# Substitutions in a minibinder against a bacterial nucleotidyltransferase domain-containing protein

The target is a bacterial nucleotidyltransferase domain-containing protein, possibly one domain of it.

Target sequence: MKYGLKDSVIESIVNVFSKHPKIERVLIYGSRAKGNYKNGSDIDLTLIGQNINMKDLNKLYLDLDELYLPYSFDISIYEKIKNIDLVDHINRIGIIIYAKSN

Starting binder: GYKIGLRIYMYPENPDVLVFGATYRVLIKDKSLAEKFRKIFEKEMDKVLKEVRKKYKILLKEEPKFVVKKVDDIYLVALSLRAYLRDKNKSN

In silico complex, binder last:
Amino acid sequence: MKYGLKDSVIESIVNVFSKHPKIERVLIYGSRAKGNYKNGSDIDLTLIGQNINMKDLNKLYLDLDELYLPYSFDISIYEKIKNIDLVDHINRIGIIIYAKSN
Amino acid sequence: GYKIGLRIYMYPENPDVLVFGATYRVLIKDKSLAEKFRKIFEKEMDKVLKEVRKKYKILLKEEPKFVVKKVDDIYLVALSLRAYLRDKNKSN
Repeated sequence: MKYGLKDSVIESIVNVFSKHPKIERVLIYGSRAKGNYKNGSDIDLTLIGQNINMKDLNKLYLDLDELYLPYSFDISIYEKIKNIDLVDHINRIGIIIYAKSN
Repeated sequence: GYKIGLRIYMYPENPDVLVFGATYRVLIKDKSLAEKFRKIFEKEMDKVLKEVRKKYKILLKEEPKFVVKKVDDIYLVALSLRAYLRDKNKSN
């Protein structure tokens, strides 16, 4: 169990990421990465990749919803984040949970 | 009390077609309540579809999917729907 998530849950989420070719890396951040999460805490994720747009993000949300997990996802595109404090948080706390293989 | 969640997805499949998805869900400890929530979600989904029809033409509606999934000592109960829509305002 990592980040308050069973290994099987993490594997399911990662499998979804692998089907999205524009996604190169995914980082988890926030309370689950810090270890101060609660049972109802969101899964805070940020995507790193090439030319990821809102259509890609909406498709990802749909694919994750079809896993029927008891978690809420909050997903951003790293290169599009405008809030510098959020970027700094991700850089300090973020943990890579998926990296695209060559 | 139980907190019912609703998630709605809408994105363009192509310039003329929108993909619509809706999921009602709840976390419960007592599995015997699953059928009660199924009926609640079916009624709420009908309301959502009625609102959708005010602005969109439904080109295709898939059968709703009902799911009961155990996670640790709780159950996720969900009803989800996917449909393909055309915006009435764009078709003149």

All structures and binding effects here are predicted, and none is measured.

## Trial 1: Arg82Lys

Problem: Might the binder's Arg82Lys variant be expected to bind more poorly?

Solution: No; predicted binding is similar. On strand 5, either side chain forms a salt bridge with target Glu66, suggesting that positive charge is what matters. Some contacts shift elsewhere, but the starting design remains the incumbent, the best so far.

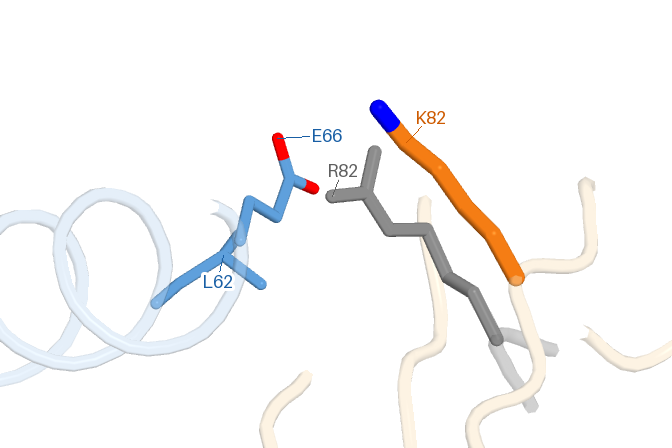
Arg82Lys, with the old side chain gray, the new one orange, and target Leu62 and Glu66 blue. Here and below, any dashes link polar atoms that lie close in one sampled model; the text goes by what most predictions agree on, which may be fewer bonds.

## Trial 2: Arg25Met

Problem: How would you characterise the impact of Arg25Met on the bound state?

Solution: The modelled bound state is destabilised. Arginine on strand 2 hydrogen-bonds to the backbone of target Leu69. Methionine's side chain cannot donate that bond, and the variant cannot be placed reliably.

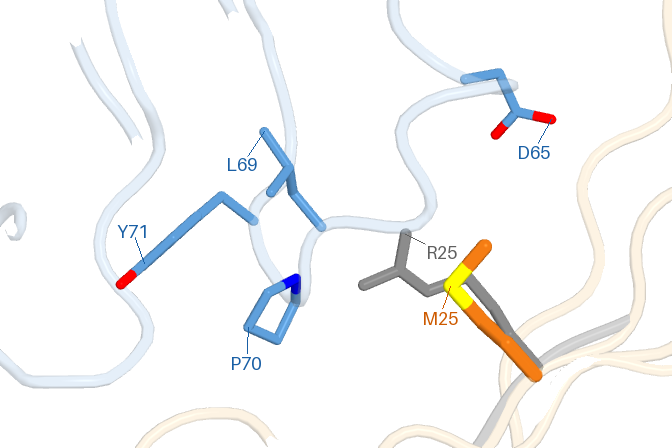
Arg25Met, overlaid on the earlier pose, with target Leu69 and Pro70.

## Trial 3: Tyr9Arg

Problem: Does binding get worse or better with Tyr9Arg?

Solution: Far better, the prediction says. On strand 1, arginine keeps tyrosine's packing against target Tyr61 and Leu62 and turns a hydrogen bond with target Asp65 into a salt bridge. Charge pairing probably explains the gain, and this variant becomes the incumbent.

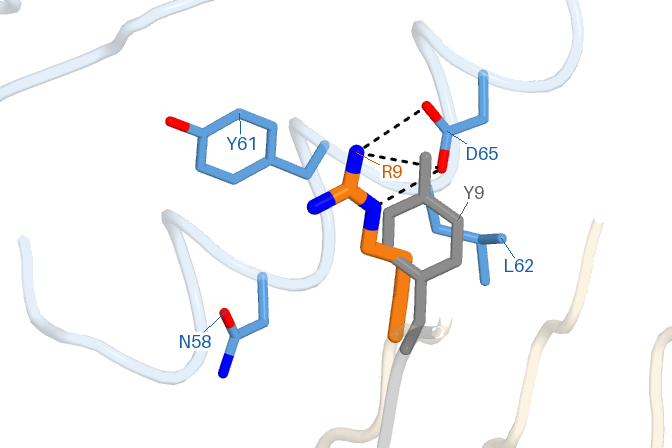
Tyr9Arg with target Tyr61, Leu62 and Asp65.

## Trial 4: Tyr11Phe

Problem: What happens to affinity when Tyr11Phe is introduced?

Solution: Predicted affinity falls. Without its hydroxyl, this strand 1 ring still meets target Asn58 and Lys59 but trades Lys55 for Leu62. Binder Arg7 and Met10 lose hydrogen bonds, perhaps because the strand sits differently.

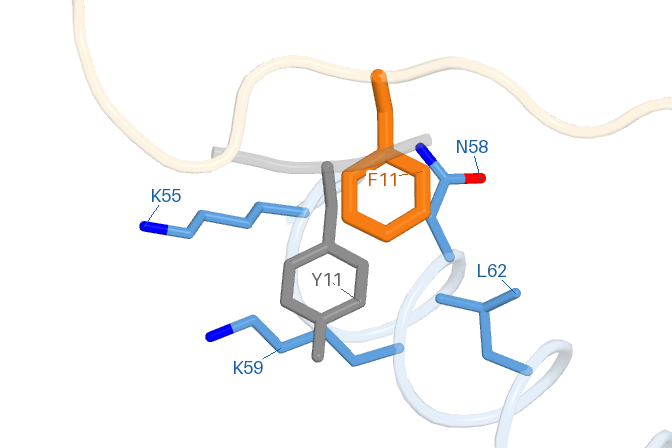
Tyr11Phe with target Lys55, Asn58, Lys59 and Leu62.

## Trial 5: Arg25Tyr

Problem: Would Arg25Tyr be a gain or a loss for binding?

Solution: A predicted loss. Tyrosine only grazes target Ser72 and gives up the bond to target Leu69's backbone. Binder Arg7 picks up such a bond but loses its salt bridge. Together with methionine, this suggests that position 25 needs a long, flexible donor.

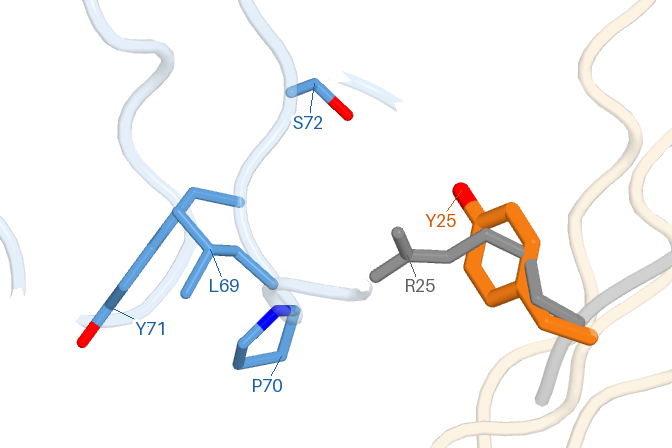
Arg25Tyr with target Leu69 and Ser72.

## Trial 6: Val71Ala

Problem: If built, would the Val71Ala variant beat the incumbent?

Solution: Probably not; it is expected to fall short. Both residues touch target Pro70 from strand 4, so the contacts alone do not explain this. Alanine may simply bury less surface.

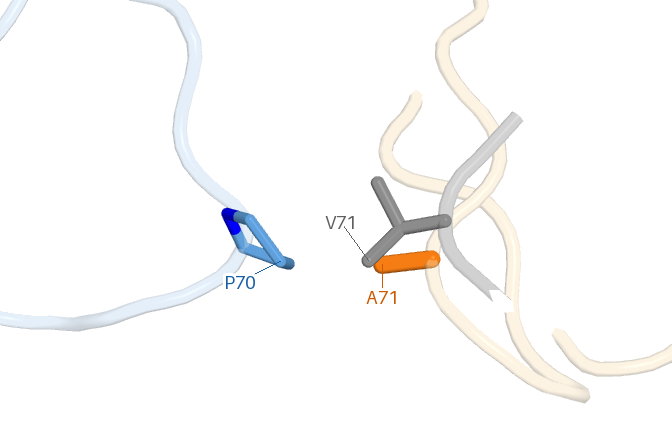
Val71Ala with target Pro70.

## Trial 7: Arg82His

Problem: Might the Arg82His variant bind more poorly?

Solution: Yes, far poorer binding is expected. Arginine lies against target Leu62 and pairs with Glu66, whereas the histidine variant's placement is uncertain. Unlike lysine, histidine is short and mostly neutral, which probably costs the salt bridge.

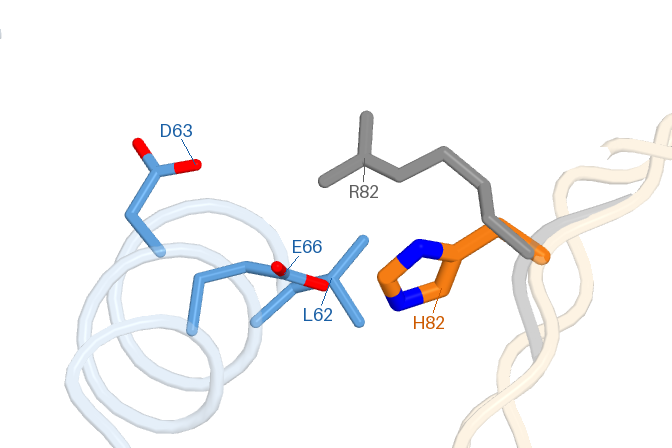
Arg82His with target Leu62, Asp63 and Glu66.

## Trial 8: Thr23Gln

Problem: How does Thr23Gln affect the bound state?

Solution: The computed bound state is stabilised. The incumbent's threonine, on strand 2, makes no lasting target contact. Glutamine hydrogen-bonds to the backbone of target Asp65 and rests against Tyr68, apparently thanks to its longer reach. The substitution is carried forward.

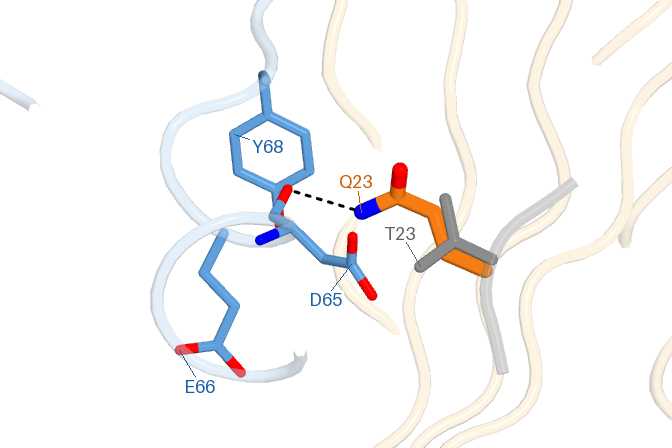
Thr23Gln with target Asp65 and Tyr68.

## Trial 9: Asp72His

Problem: Can you tell whether binding gets worse or better with Asp72His?

Solution: Far worse, by prediction. This loop aspartate forms a salt bridge with target Lys6. With histidine, no dependable binding arrangement emerges, plausibly because the negative charge is gone.

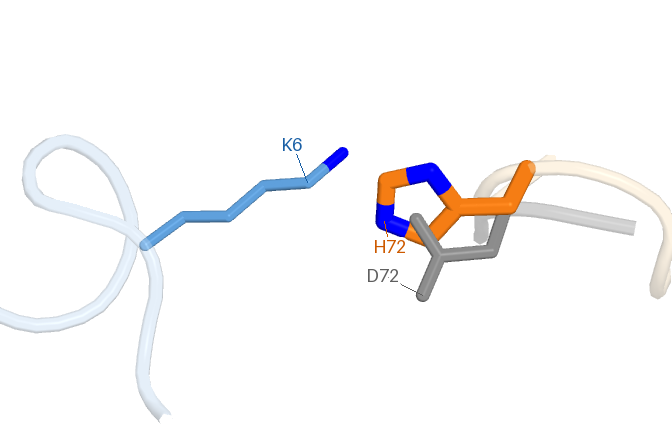
Asp72His, overlaid on the earlier pose, with target Lys6.

## Trial 10: Val71Tyr

Problem: What happens to affinity when Val71Tyr enters the binder?

Solution: Predicted affinity rises. Tyrosine keeps valine's contact with target Pro70 and adds a hydrogen bond to the backbone of target Tyr68. Aromatic rings often sit well against proline, which may help here. This variant becomes the incumbent.

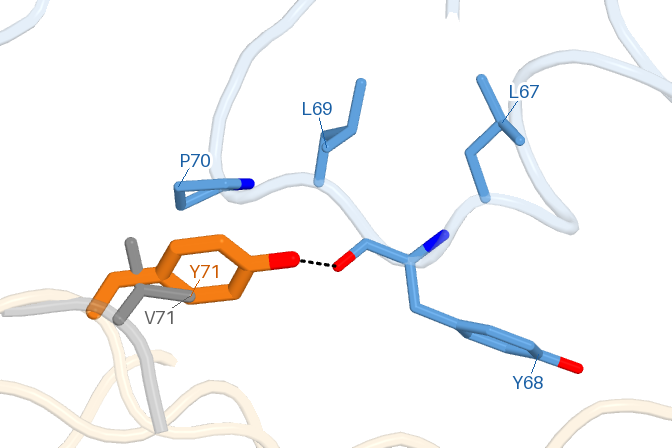
Val71Tyr with target Tyr68 and Pro70.

## Trial 11: Arg7His

Problem: Would Arg7His be a gain or a loss?

Solution: Neither, as modelled. Arginine on strand 1 forms a salt bridge with target Asp65 and bonds to target Tyr71's backbone. Histidine offers packing and a hydrogen bond to Asp65, which seem sufficient. The incumbent keeps Arg7.

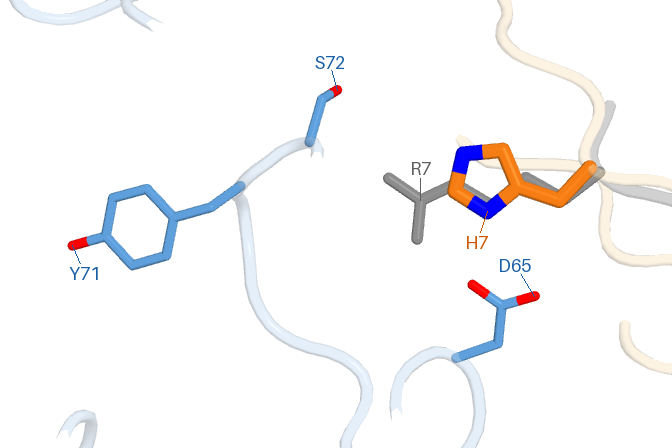
Arg7His with target Asp65, Tyr71 and Ser72.

## Trial 12: Tyr71His

Problem: If built, would the binder's Tyr71His variant beat the incumbent?

Solution: Probably not; they are predicted to be about even. Histidine loses the bond to target Tyr68's backbone but stays against Pro70. Given the alanine and valine results, a ring may matter more than that bond. Tyrosine stays.

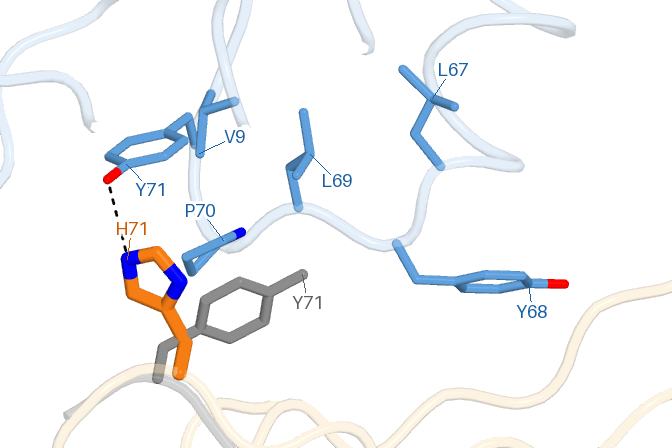
Tyr71His with target Tyr68 and Pro70.

## Trial 13: Gln23Asn

Problem: Might Gln23Asn be expected to weaken binding?

Solution: Yes, poorer binding is expected. Asparagine carries the same amide on a shorter arm, loses the backbone hydrogen bond and only brushes target Asp65 and Tyr68. As with threonine, reach seems to be the limit.

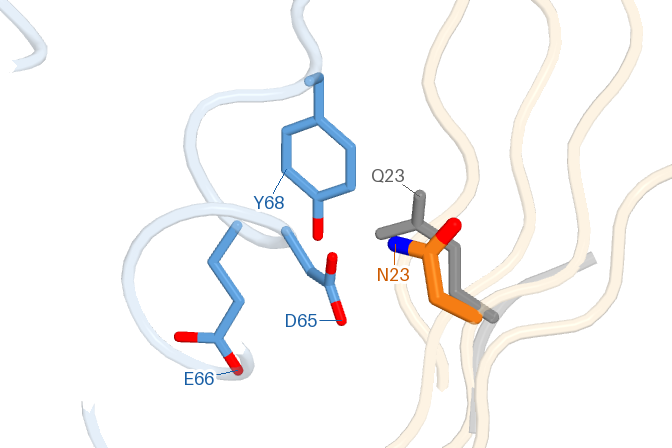
Gln23Asn with target Asp65 and Tyr68.

## Trial 14: Leu76Pro

Problem: How would you characterise the impact of Leu76Pro on the bound state?

Solution: The modelled bound state is greatly destabilised. Leucine on strand 5 presses against target Tyr68, which proline scarcely reaches, and binder Arg7 and Tyr11 also lose contacts. Lacking a backbone amide hydrogen, proline may distort the sheet.

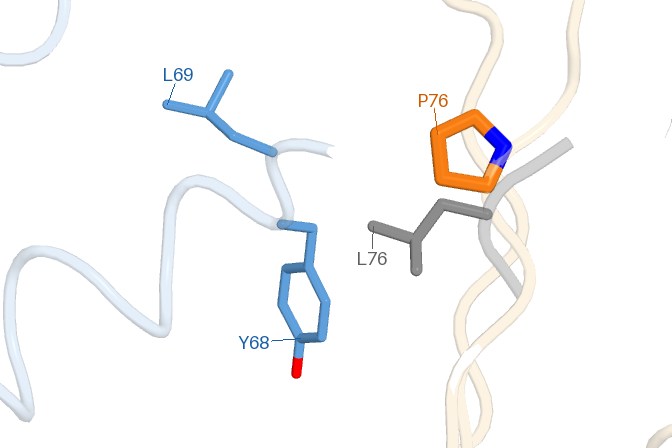
Leu76Pro with target Tyr68 and Leu69.

## Trial 15: Ser80Trp

Problem: Does binding get worse or better with Ser80Trp?

Solution: Much worse binding is predicted. Serine on strand 5 touches and hydrogen-bonds to target Tyr68. Tryptophan additionally touches target Leu62, Asp65 and Glu66, but the bond disappears and binder Ala78 parts from Tyr68. The bulky ring probably crowds a close fit.

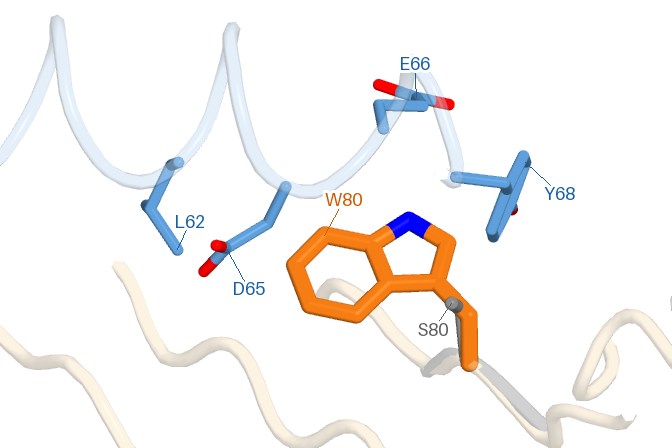
Ser80Trp with target Leu62, Asp65, Glu66 and Tyr68.

## Trial 16: Lys69Leu

Problem: What happens to affinity with Lys69Leu?

Solution: Computed affinity holds steady. On strand 4, lysine's hydrogen bond to target Leu67's backbone gives way to leucine's packing against target Tyr68. The bond appears dispensable, though the incumbent retains lysine.

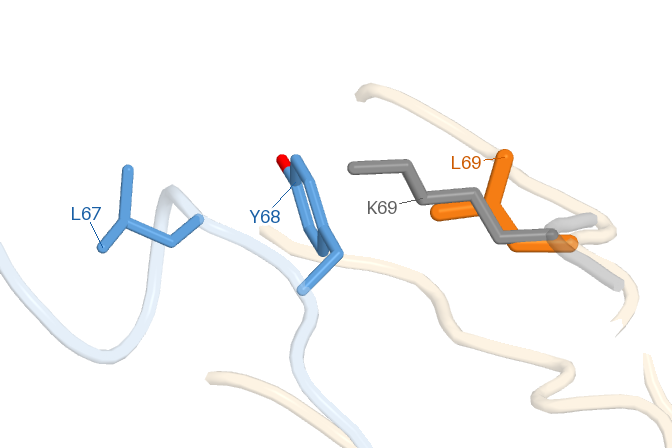
Lys69Leu with target Leu67 and Tyr68.

## Trial 17: Lys69Val

Problem: Would Lys69Val be a gain or a loss for binding?

Solution: Neither is predicted. Valine also drops the bond to target Leu67 and hardly meets Tyr68, so this position probably contributes little through either contact. The incumbent is unchanged.

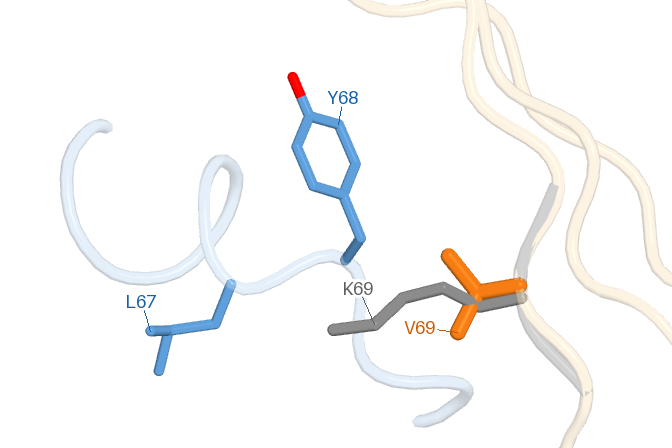
Lys69Val with target Leu67 and Tyr68.

## Trial 18: Tyr11Gln

Problem: Assuming the Tyr11Gln variant were built, would it beat the incumbent?

Solution: Probably not; it is expected to fall far short. Tyrosine spans target Lys55, Asn58 and Lys59, while glutamine meets only Asn58, and binder Arg7, Met10 and Pro12 lose contacts. Alongside phenylalanine's smaller loss, this suggests that both ring and hydroxyl matter.

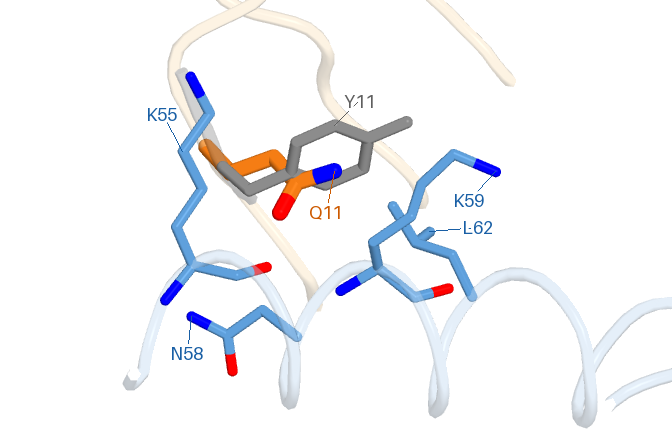
Tyr11Gln with target Lys55, Asn58 and Lys59.

## What the predictions favor

The best design carries Tyr9Arg, Thr23Gln and Val71Tyr. Its interface is confidently modelled, and it is predicted to bind far better than the start.

Final binder: GYKIGLRIRMYPENPDVLVFGAQYRVLIKDKSLAEKFRKIFEKEMDKVLKEVRKKYKILLKEEPKFVVKKYDDIYLVALSLRAYLRDKNKSN

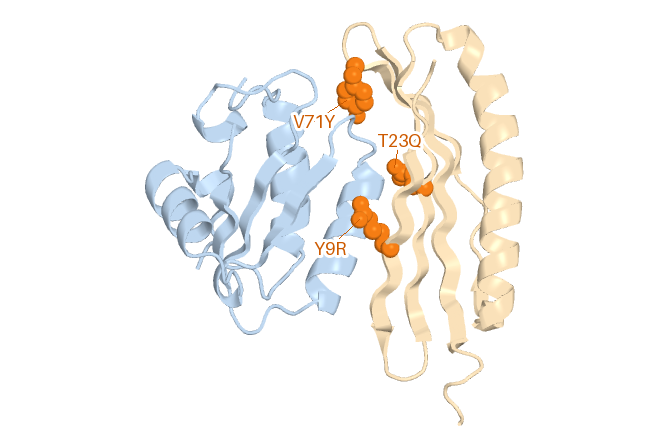
The final complex, target pale blue and binder pale orange, with Tyr9Arg, Thr23Gln and Val71Tyr as orange spheres.

The predictions favor complementary charges on the binder: arginine at 9 for target Asp65, arginine or lysine at 82 for target Glu66, and aspartate at 72 for target Lys6. They also favor donors long enough to reach the target's backbone, namely binder Gln23 and Arg25.

For packing, they prefer tyrosine at binder position 11 against the target's helix, tyrosine or histidine at 71 against target Pro70, and binder Leu76 and the small Ser80 around target Tyr68. Binder position 7 tolerates histidine, and 69 tolerates leucine or valine.

They argue against removing the binder's charges at 72 or 82, shortening 23 or 71 to small side chains, replacing Tyr11 or Arg25, and placing proline at 76 or tryptophan's bulk at 80.